# A nanobody against a PqqD family protein

The target is a PqqD family protein from a Paludibacteraceae bacterium.

Target sequence: MKIRIKSDIALSKTGFVFNPQTGESFSLNPMGSEIFCLLRDGFSTEEVVKIITDRFDVSAHSFSTDLDDFVAMLRRYELTDEA

Starting nanobody, numbered sequentially along the chain: QVQLVESGGGVVQTGDSLMLSCTVSGHTSSTDAVGWFRQTPRKQREFVAAIRWSGGSTIYGNSVKGRFTVSRDNAKNMVYLRMNSLKPEDTAVYFCAVAVERSFGLITISPYDYWGQGTQVTVSS

Modelled complex:
Amino acid sequence: MKIRIKSDIALSKTGFVFNPQTGESFSLNPMGSEIFCLLRDGFSTEEVVKIITDRFDVSAHSFSTDLDDFVAMLRRYELTDEA
Amino acid sequence: QVQLVESGGGVVQTGDSLMLSCTVSGHTSSTDAVGWFRQTPRKQREFVAAIRWSGGSTIYGNSVKGRFTVSRDNAKNMVYLRMNSLKPEDTAVYFCAVAVERSFGLITISPYDYWGQGTQVTVSS
Repeated sequence: MKIRIKSDIALSKTGFVFNPQTGESFSLNPMGSEIFCLLRDGFSTEEVVKIITDRFDVSAHSFSTDLDDFVAMLRRYELTDEA
Repeated sequence: QVQLVESGGGVVQTGDSLMLSCTVSGHTSSTDAVGWFRQTPRKQREFVAAIRWSGGSTIYGNSVKGRFTVSRDNAKNMVYLRMNSLKPEDTAVYFCAVAVERSFGLITISPYDYWGQGTQVTVSS
């Protein structure tokens, strides 16, 4: 699944995210920042799962569930271009 | 129930320094960071600075880097924003806010859900 991150969302190198349309602000840990960048760069959720599970000792099923929850959070805070 | 109270705002001259304080009560183990934000007449809220609750690492917005310092006094549950070399562009209502950690496995996202009422800073030319 491909996630469209809004083009005006700012991400700092320390994981700070700002949505200028809503005024919402977030901190991401290093993992969250990496995943956010992968999604913004056009990787699908399936590609992100492969990238992360190749680097960490986690099951694809477990991580895929966590990634779905993270994406749902991004949508709830209006960081994506679809509801 | 996190509560935040800002203080220390006022009217100063270009080039002056000012220190804002934020009293943070009711924080929990899920408290990730305290941030400073400002709102100008242009209506867009701007990130100023933040300090992580654990470990004390800091981050600064580009427009204030090198001029402002965020710090924390653990014993007093206080967060400070020292503002040096103030400019008229720094005129705003300043808010402190708390980001609370949400984790999904290895992924952590910490939205700023708790806000103070703000303190006015006015920098005259």

All structures and binding changes here are computed from predicted interfaces, not measured.

## CDR3 along the target's Ser27 and Asn29

The first candidate is L106P. The binder's Leu106, in CDR3, makes a backbone hydrogen bond to the target's Asn29 and rests against Met31, Phe56 and Val58. For predicted binding, the swap is highly detrimental. No reliable complex emerges, perhaps because proline lacks an amide hydrogen and restricts the loop's shape.

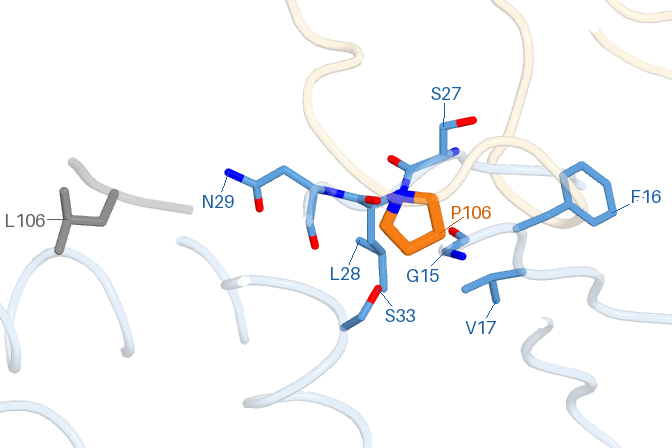
L106P overlaid on the earlier pose near target Ser27, Leu28 and Asn29, with the old side chain gray, the new one orange and target residues blue. Throughout, dashed lines are the polar contacts of just the one model drawn; a bond that most other predictions lack is treated as absent in the text.

Next comes T108L. The binder's Thr108 lies against target Asn29, hydrogen-bonding through both backbone and side chain. After the swap, predicted affinity falls far below that of the starting design. The pose becomes uncertain, and the missing hydroxyl may contribute.

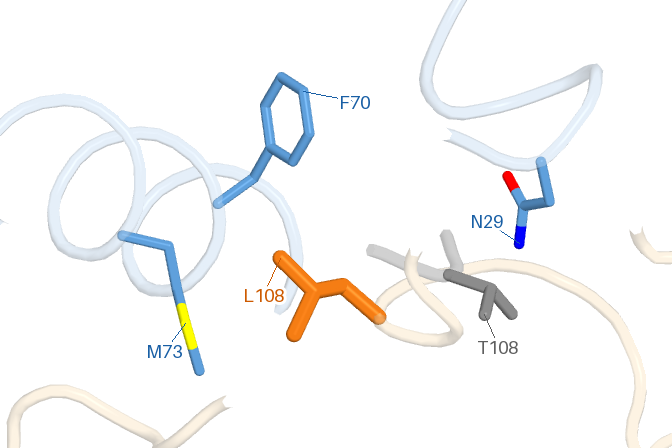
T108L with target Asn29, Phe70 and Met73.

R102F/G105H/I109M/S110T changes CDR3 more widely. Arg102 touches target Met73, Gly105 grazes Asp66, Ile109 sits among Phe26, Leu28, Phe70 and Met73, and Ser110 pairs backbones with Ser27. The prediction flags a large affinity loss. With no dependable pose and several swaps at once, the cause cannot be assigned.

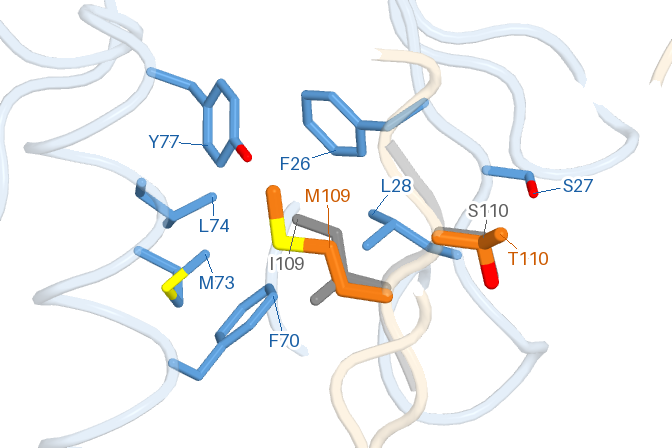
I109M and S110T near target Phe26, Ser27, Leu28 and Phe70.

A33L/R102Y/S103Y/T108L also reaches into CDR1. The binder's Ala33 and Ser103 have no lasting target contact, while Arg102 meets target Met73 and Thr108 bonds to Asn29. The combination is predicted to benefit binding and becomes the best design so far.

Tyr102 stays on Met73, Leu108 keeps the backbone bonds to Asn29, Leu33 brushes Ser27, and Tyr103 makes no steady contact. Elsewhere, the binder's Tyr112 gains a hydrogen bond and packing with target Ser27, while Ile107 leaves Phe63. No single swap can take the credit, but since T108L fared badly alone, its effect evidently depends on the accompanying changes.

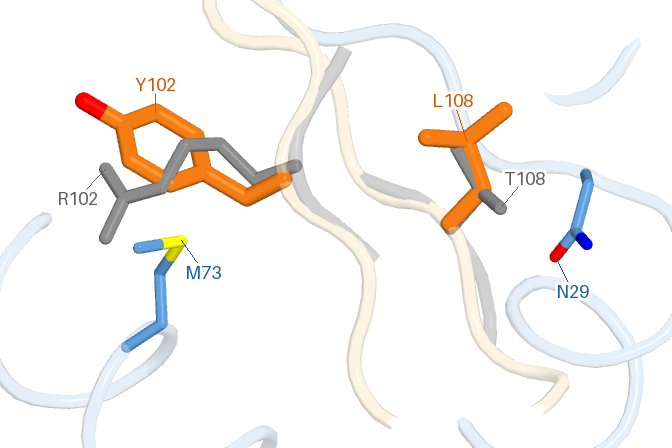
T108L and R102Y with target Asn29 and Met73.

L106S is tried on this new design, where Leu106 touches target Met31 and bonds to Asn29 through its backbone. The model expects a gain in affinity, and the swap is carried forward. Ser106 keeps the bond and gives up Met31. The backbone thus seems to matter more than hydrophobic bulk here, though the contacts do not explain the gain.

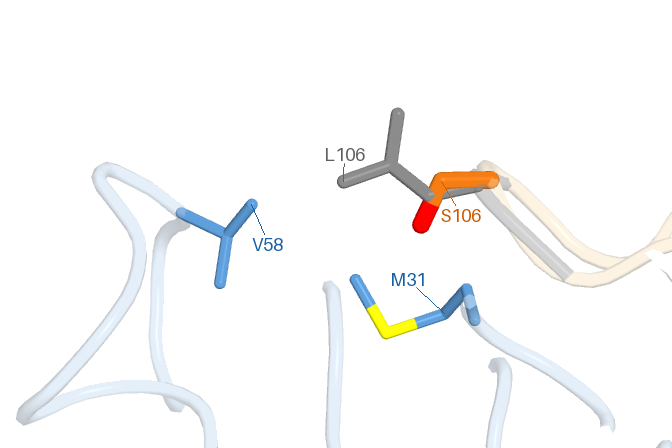
L106S with target Met31 and Val58.

## The hydrophobic patch and the edge of the strand

In L33Q/I107T/I109V/Y112F, the binder's Leu33 starts out skimming target Ser27. Ile107 contacts Ile35, Asp66 and Phe70, and Ile109 contacts Phe26, Leu28, Phe70 and Met73. Tyr112 lies along Ser25 to Ser27, hydrogen-bonding at both ends. The forecast is a steep affinity loss. No convincing complex forms, plausibly because shrinking both isoleucines leaves a hydrophobic patch underfilled.

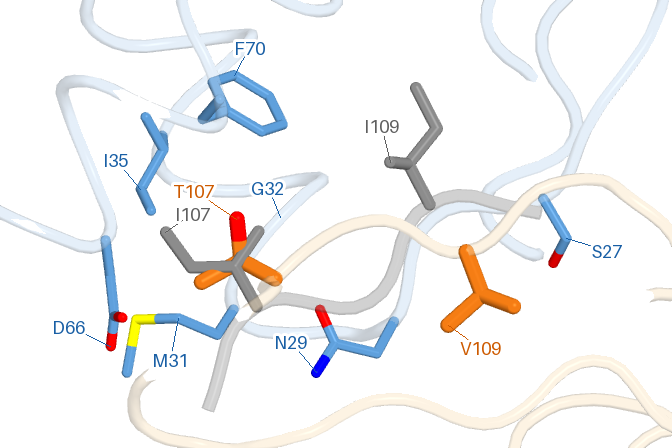
I107T and I109V near target Ile35, Asp66 and Phe70.

Y112F alone removes the hydroxyl from the tyrosine that pairs backbones with target Ser25, touches Phe26 and bonds to Ser27. As far as predicted binding goes, it is neutral, and Tyr112 stays. Phe112 keeps Ser25 and trades Phe26 and Ser27 for Phe16, while the binder's Ile59 gains Phe16 and Pro111 gains Met73. The hydroxyl appears dispensable, which points to the other swaps in the previous candidate.

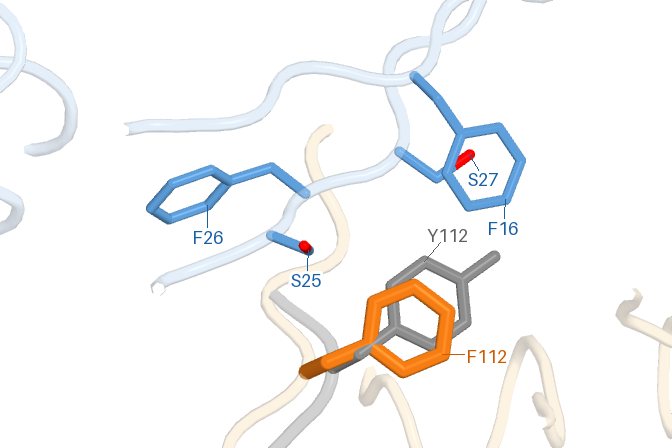
Y112F with target Phe16, Ser25, Phe26 and Ser27.

Y102N/G105L/I107V/D113N alters Tyr102 on target Met73, Gly105 at the fringe of Asp66, Ile107 on Ile35, Asp66 and Phe70, and Asp113 near the like-charged Glu24. Computed affinity drops far below that of the best design so far. The complex is unresolved, and any relief of charge repulsion does not rescue the combination.

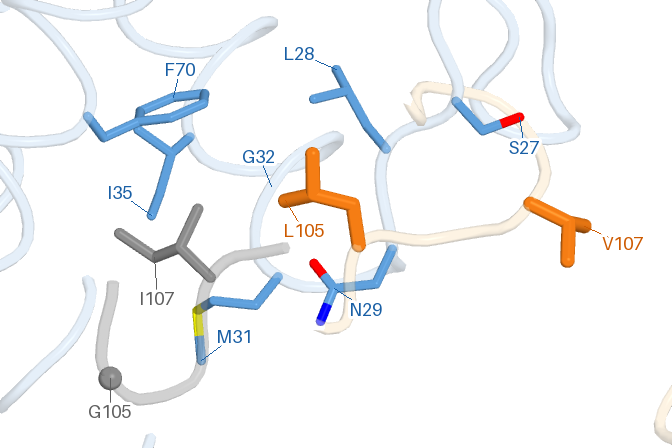
I107V and G105L overlaid on the earlier pose near target Asn29, Ile35 and Phe70.

## CDR1 and the contact with Met73

T31I changes the binder's Thr31, a CDR1 residue with no stable target contact. The prediction flags a possible affinity gain, making this the best design so far. Ile31 does not engage the target either, but Pro111 gains target Met73 and Tyr112 loses its contacts with Ser27. The effect is presumably indirect, and the contacts leave it unexplained.

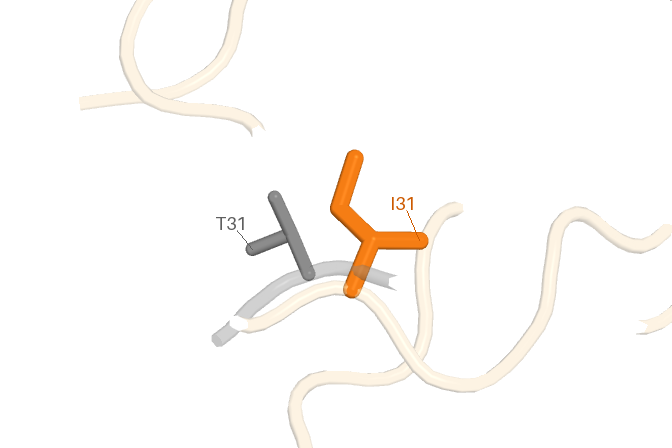
T31I, with no target residue close enough to be drawn.

Y102N replaces the binder's ring on target Met73 with a short amide. The swap is predicted to be very harmful to binding. No credible pose remains, suggesting that Met73 needs a longer partner with more nonpolar surface. This swap could by itself account for the loss with Y102N/G105L/I107V/D113N.

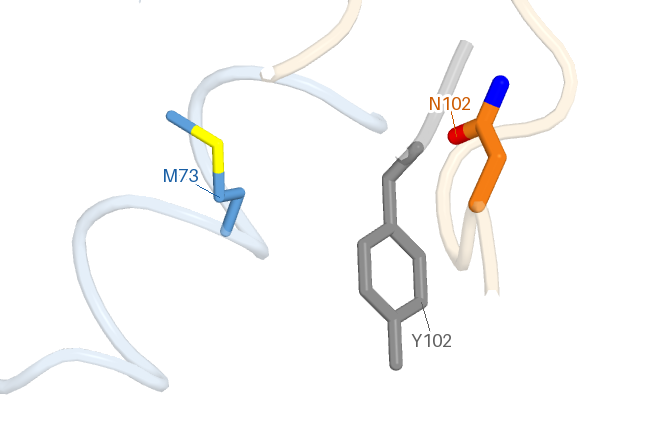
Y102N with target Met73.

## Side chains along the paired backbone

G105L/L108A/S110N/P111H targets the middle of CDR3. Gly105 lightly meets target Asp66, Leu108 and Ser110 make backbone bonds to Asn29 and Ser27 respectively, and Pro111 nestles against Phe26, Met73 and Tyr77. Afterward, the binder is expected to show a large loss in affinity. Its placement is unreliable. Replacing both glycine and proline could reshape the loop, but no swap is isolated.

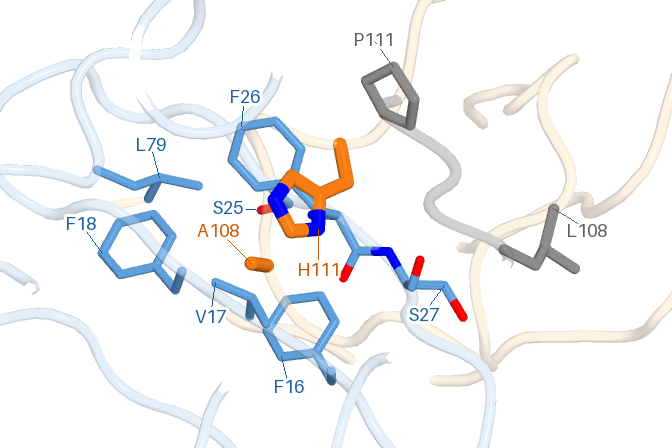
P111H and L108A overlaid on the earlier pose near target Phe16, Ser25, Phe26 and Ser27.

L108F puts a ring where the binder's Leu108 leans on target Asn29 and bonds to it through the backbone. The model signals a severe affinity loss. It finds no trustworthy pose, so a poor fit for the ring is only a guess.

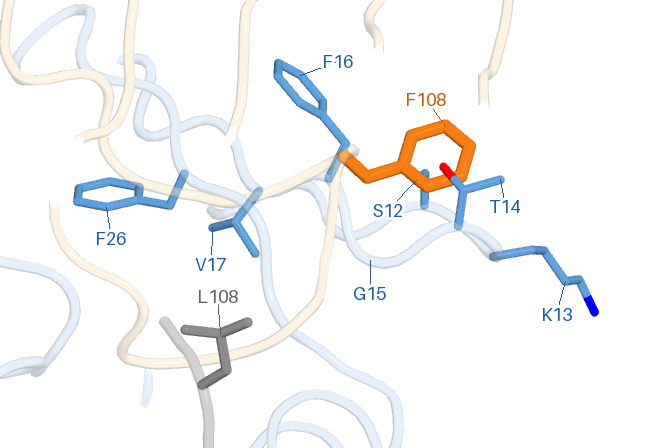
L108F overlaid on the earlier pose near target Thr14, Phe16 and Phe26.

L108Y offers a hydroxyl-bearing ring at the same Asn29 contact. For modelled binding, it is strongly detrimental. Tyr108 preserves the backbone bonds and the packing, so the contacts give no reason. Together, these two candidates suggest that aromatic bulk suits position 108 poorly.

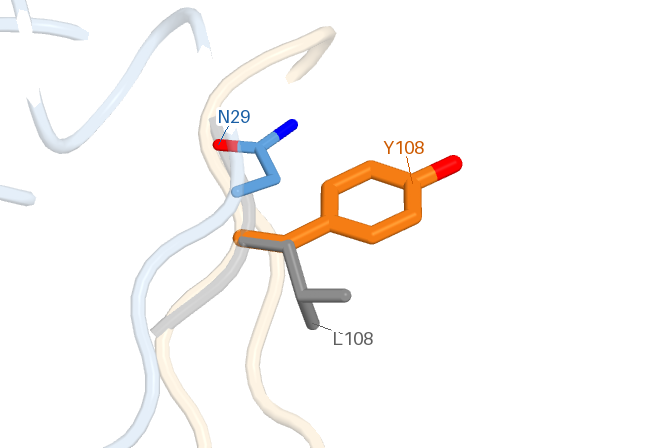
L108Y with target Asn29.

## The helix from Asp66 to Tyr77

Y102F takes the hydroxyl off the binder's ring on target Met73. Predicted affinity is on a par with the best design so far, which keeps Tyr102. Phe102 makes the same contact. Set beside Y102N, this suggests that the ring does the work, consistent with methionine's liking for aromatic partners.

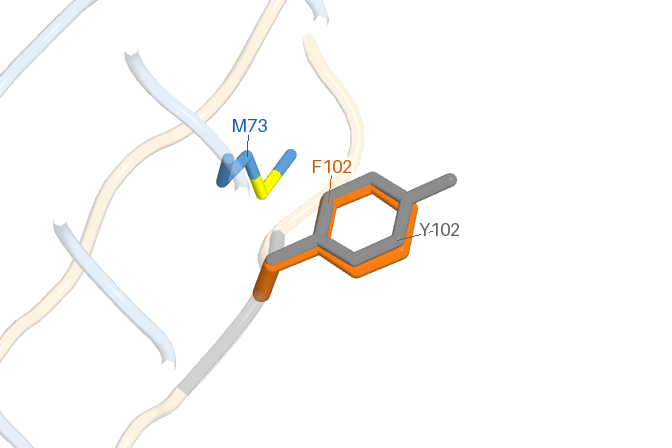
Y102F with target Met73.

F104K changes the binder's Phe104, which spans target Asp66, Asp69, Phe70 and Met73. The prediction flags a large affinity loss. Lys104 still touches both aspartates and forms a salt bridge with Asp69, but loses Phe70 and Met73. The ion pair apparently cannot replace that hydrophobic packing.

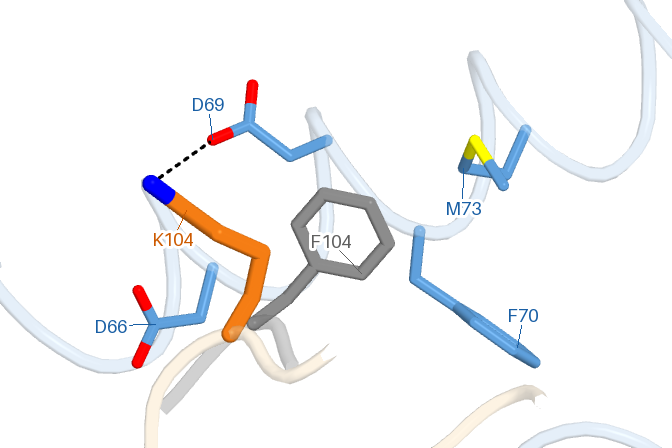
F104K with target Asp66, Asp69, Phe70 and Met73.

Y102L/F104D/S106D/D113G alters Tyr102 on target Met73, Phe104 on the same helix, Ser106 at Asn29, and Asp113, which now hydrogen-bonds to Tyr77. The set is computed to weaken binding greatly.

Leu102 touches Met73 and Tyr77, and Tyr103 reaches Asp69, but Asp104 and Gly113 have no steady contacts and Pro111 loses Met73. Asp106 keeps its backbone bond while bringing negative charge near target Asp66. Lost packing and repulsion probably contribute, in unknown shares.

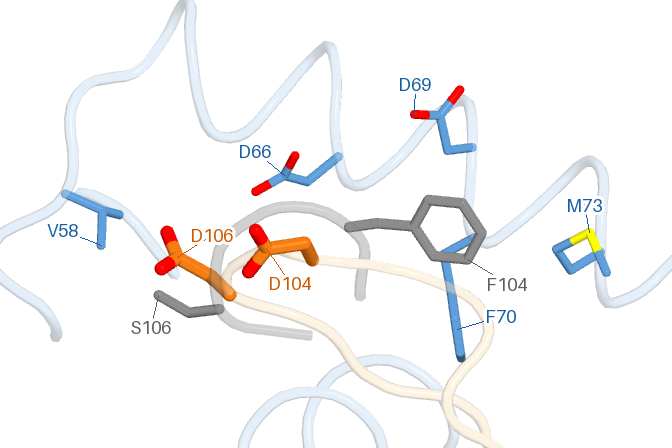
S106D and F104D near target Asp66, Asp69, Phe70 and Met73.

L33A/S106L/I107L/L108T restores three starting residues and changes Ile107, which sits on target Ile35, Asp66 and Phe70. The binder's Leu33 only grazes Ser27, while Ser106 and Leu108 bond to Asn29. After these swaps, predicted affinity is much lower.

The pose shifts. Ala33 loses contact, Leu106 and Leu107 meet target Met31, Leu107 leaves Asp66, and Thr108 lacks the backbone-to-backbone bond with Asn29. The binder's Gln44, Phe47 and Ile59 also part from target Phe18, Phe16 and Thr14 respectively. Changes in the loops seem able to unseat the framework, though no single swap can be blamed.

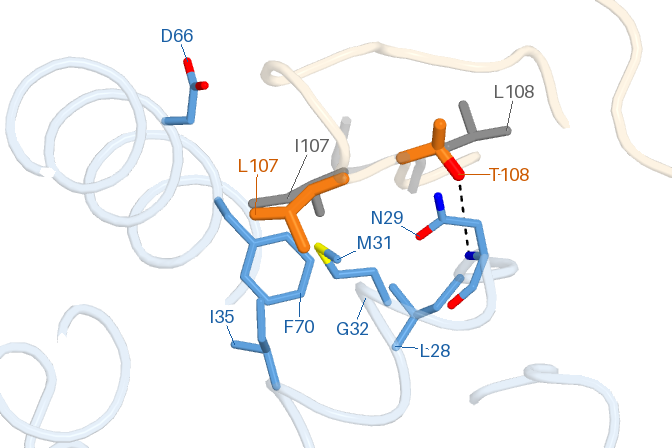
I107L and L108T near target Asn29, Met31, Ile35 and Phe70.

F104V puts a small hydrophobic side chain where the binder's ring covers target Asp66, Asp69, Phe70 and Met73. The model warns of a large affinity loss. Val104 reaches only the aspartates. Pro111 loses Met73 and Tyr77, and Asp113 loses its bond to Tyr77, although Ser106 gains Met31 and Tyr112 gains Phe16. As with lysine and aspartate, failing to cover Phe70 and Met73 is the likely problem.

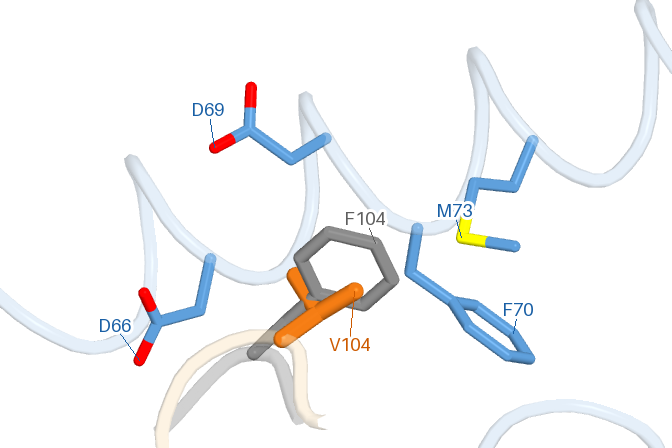
F104V with target Asp66, Asp69, Phe70 and Met73.

## The backbone pairing at Ser27

S110D adds charge to the binder's Ser110, which pairs its backbone with target Ser27. As far as predicted binding goes, the swap is very damaging. No well-defined complex results. Aspartate may be costly to bury here, or may disfavor the extended shape that pairing needs.

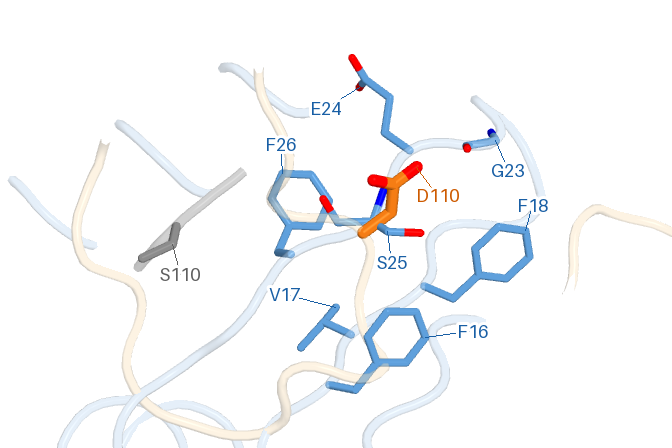
S110D overlaid on the earlier pose near target Phe16, Glu24, Ser25 and Phe26.

## What the target wants

The best design overall carries T31I/A33L/R102Y/S103Y/L106S/T108L. It has a confidently modelled interface and is predicted to bind far better than the starting nanobody.

Final sequence: QVQLVESGGGVVQTGDSLMLSCTVSGHTSSIDLVGWFRQTPRKQREFVAAIRWSGGSTIYGNSVKGRFTVSRDNAKNMVYLRMNSLKPEDTAVYFCAVAVEYYFGSILISPYDYWGQGTQVTVSS

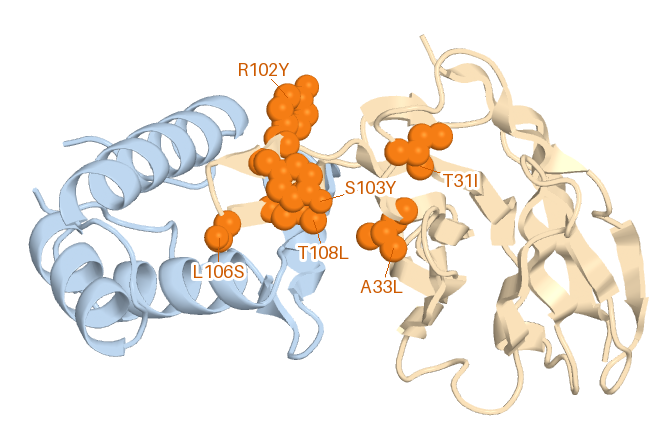
The final complex, with the target pale blue, the binder pale orange and side chains that differ from the start as orange spheres.

The predictions favor a CDR3 whose backbone runs along the target, with binder positions 106 and 108 bonding to Asn29, 110 to Ser27 and 112 to Ser25. Serine suits 106 and 110. Leucine suits 108, though it succeeded only when introduced with A33L/R102Y/S103Y, and either tyrosine or phenylalanine serves at 112. Isoleucine at binder position 31 helps without a direct contact.

Against the target's helix, they favor phenylalanine at 104 to cover Phe70 and Met73, and tyrosine or phenylalanine at 102. Ile107, Ile109 and Pro111 fill the adjoining hydrophobic patch, and Asp113 bonds to target Tyr77. These four look worth keeping, although they were changed only in combinations. The binder's Phe37, Gln44, Phe47 and Ile59 complete the interface around target Thr14, Phe16 and Phe18.

The predictions disfavor asparagine at 102, small or charged residues at 104, proline at 106, aromatic rings at 108 and aspartate at 110.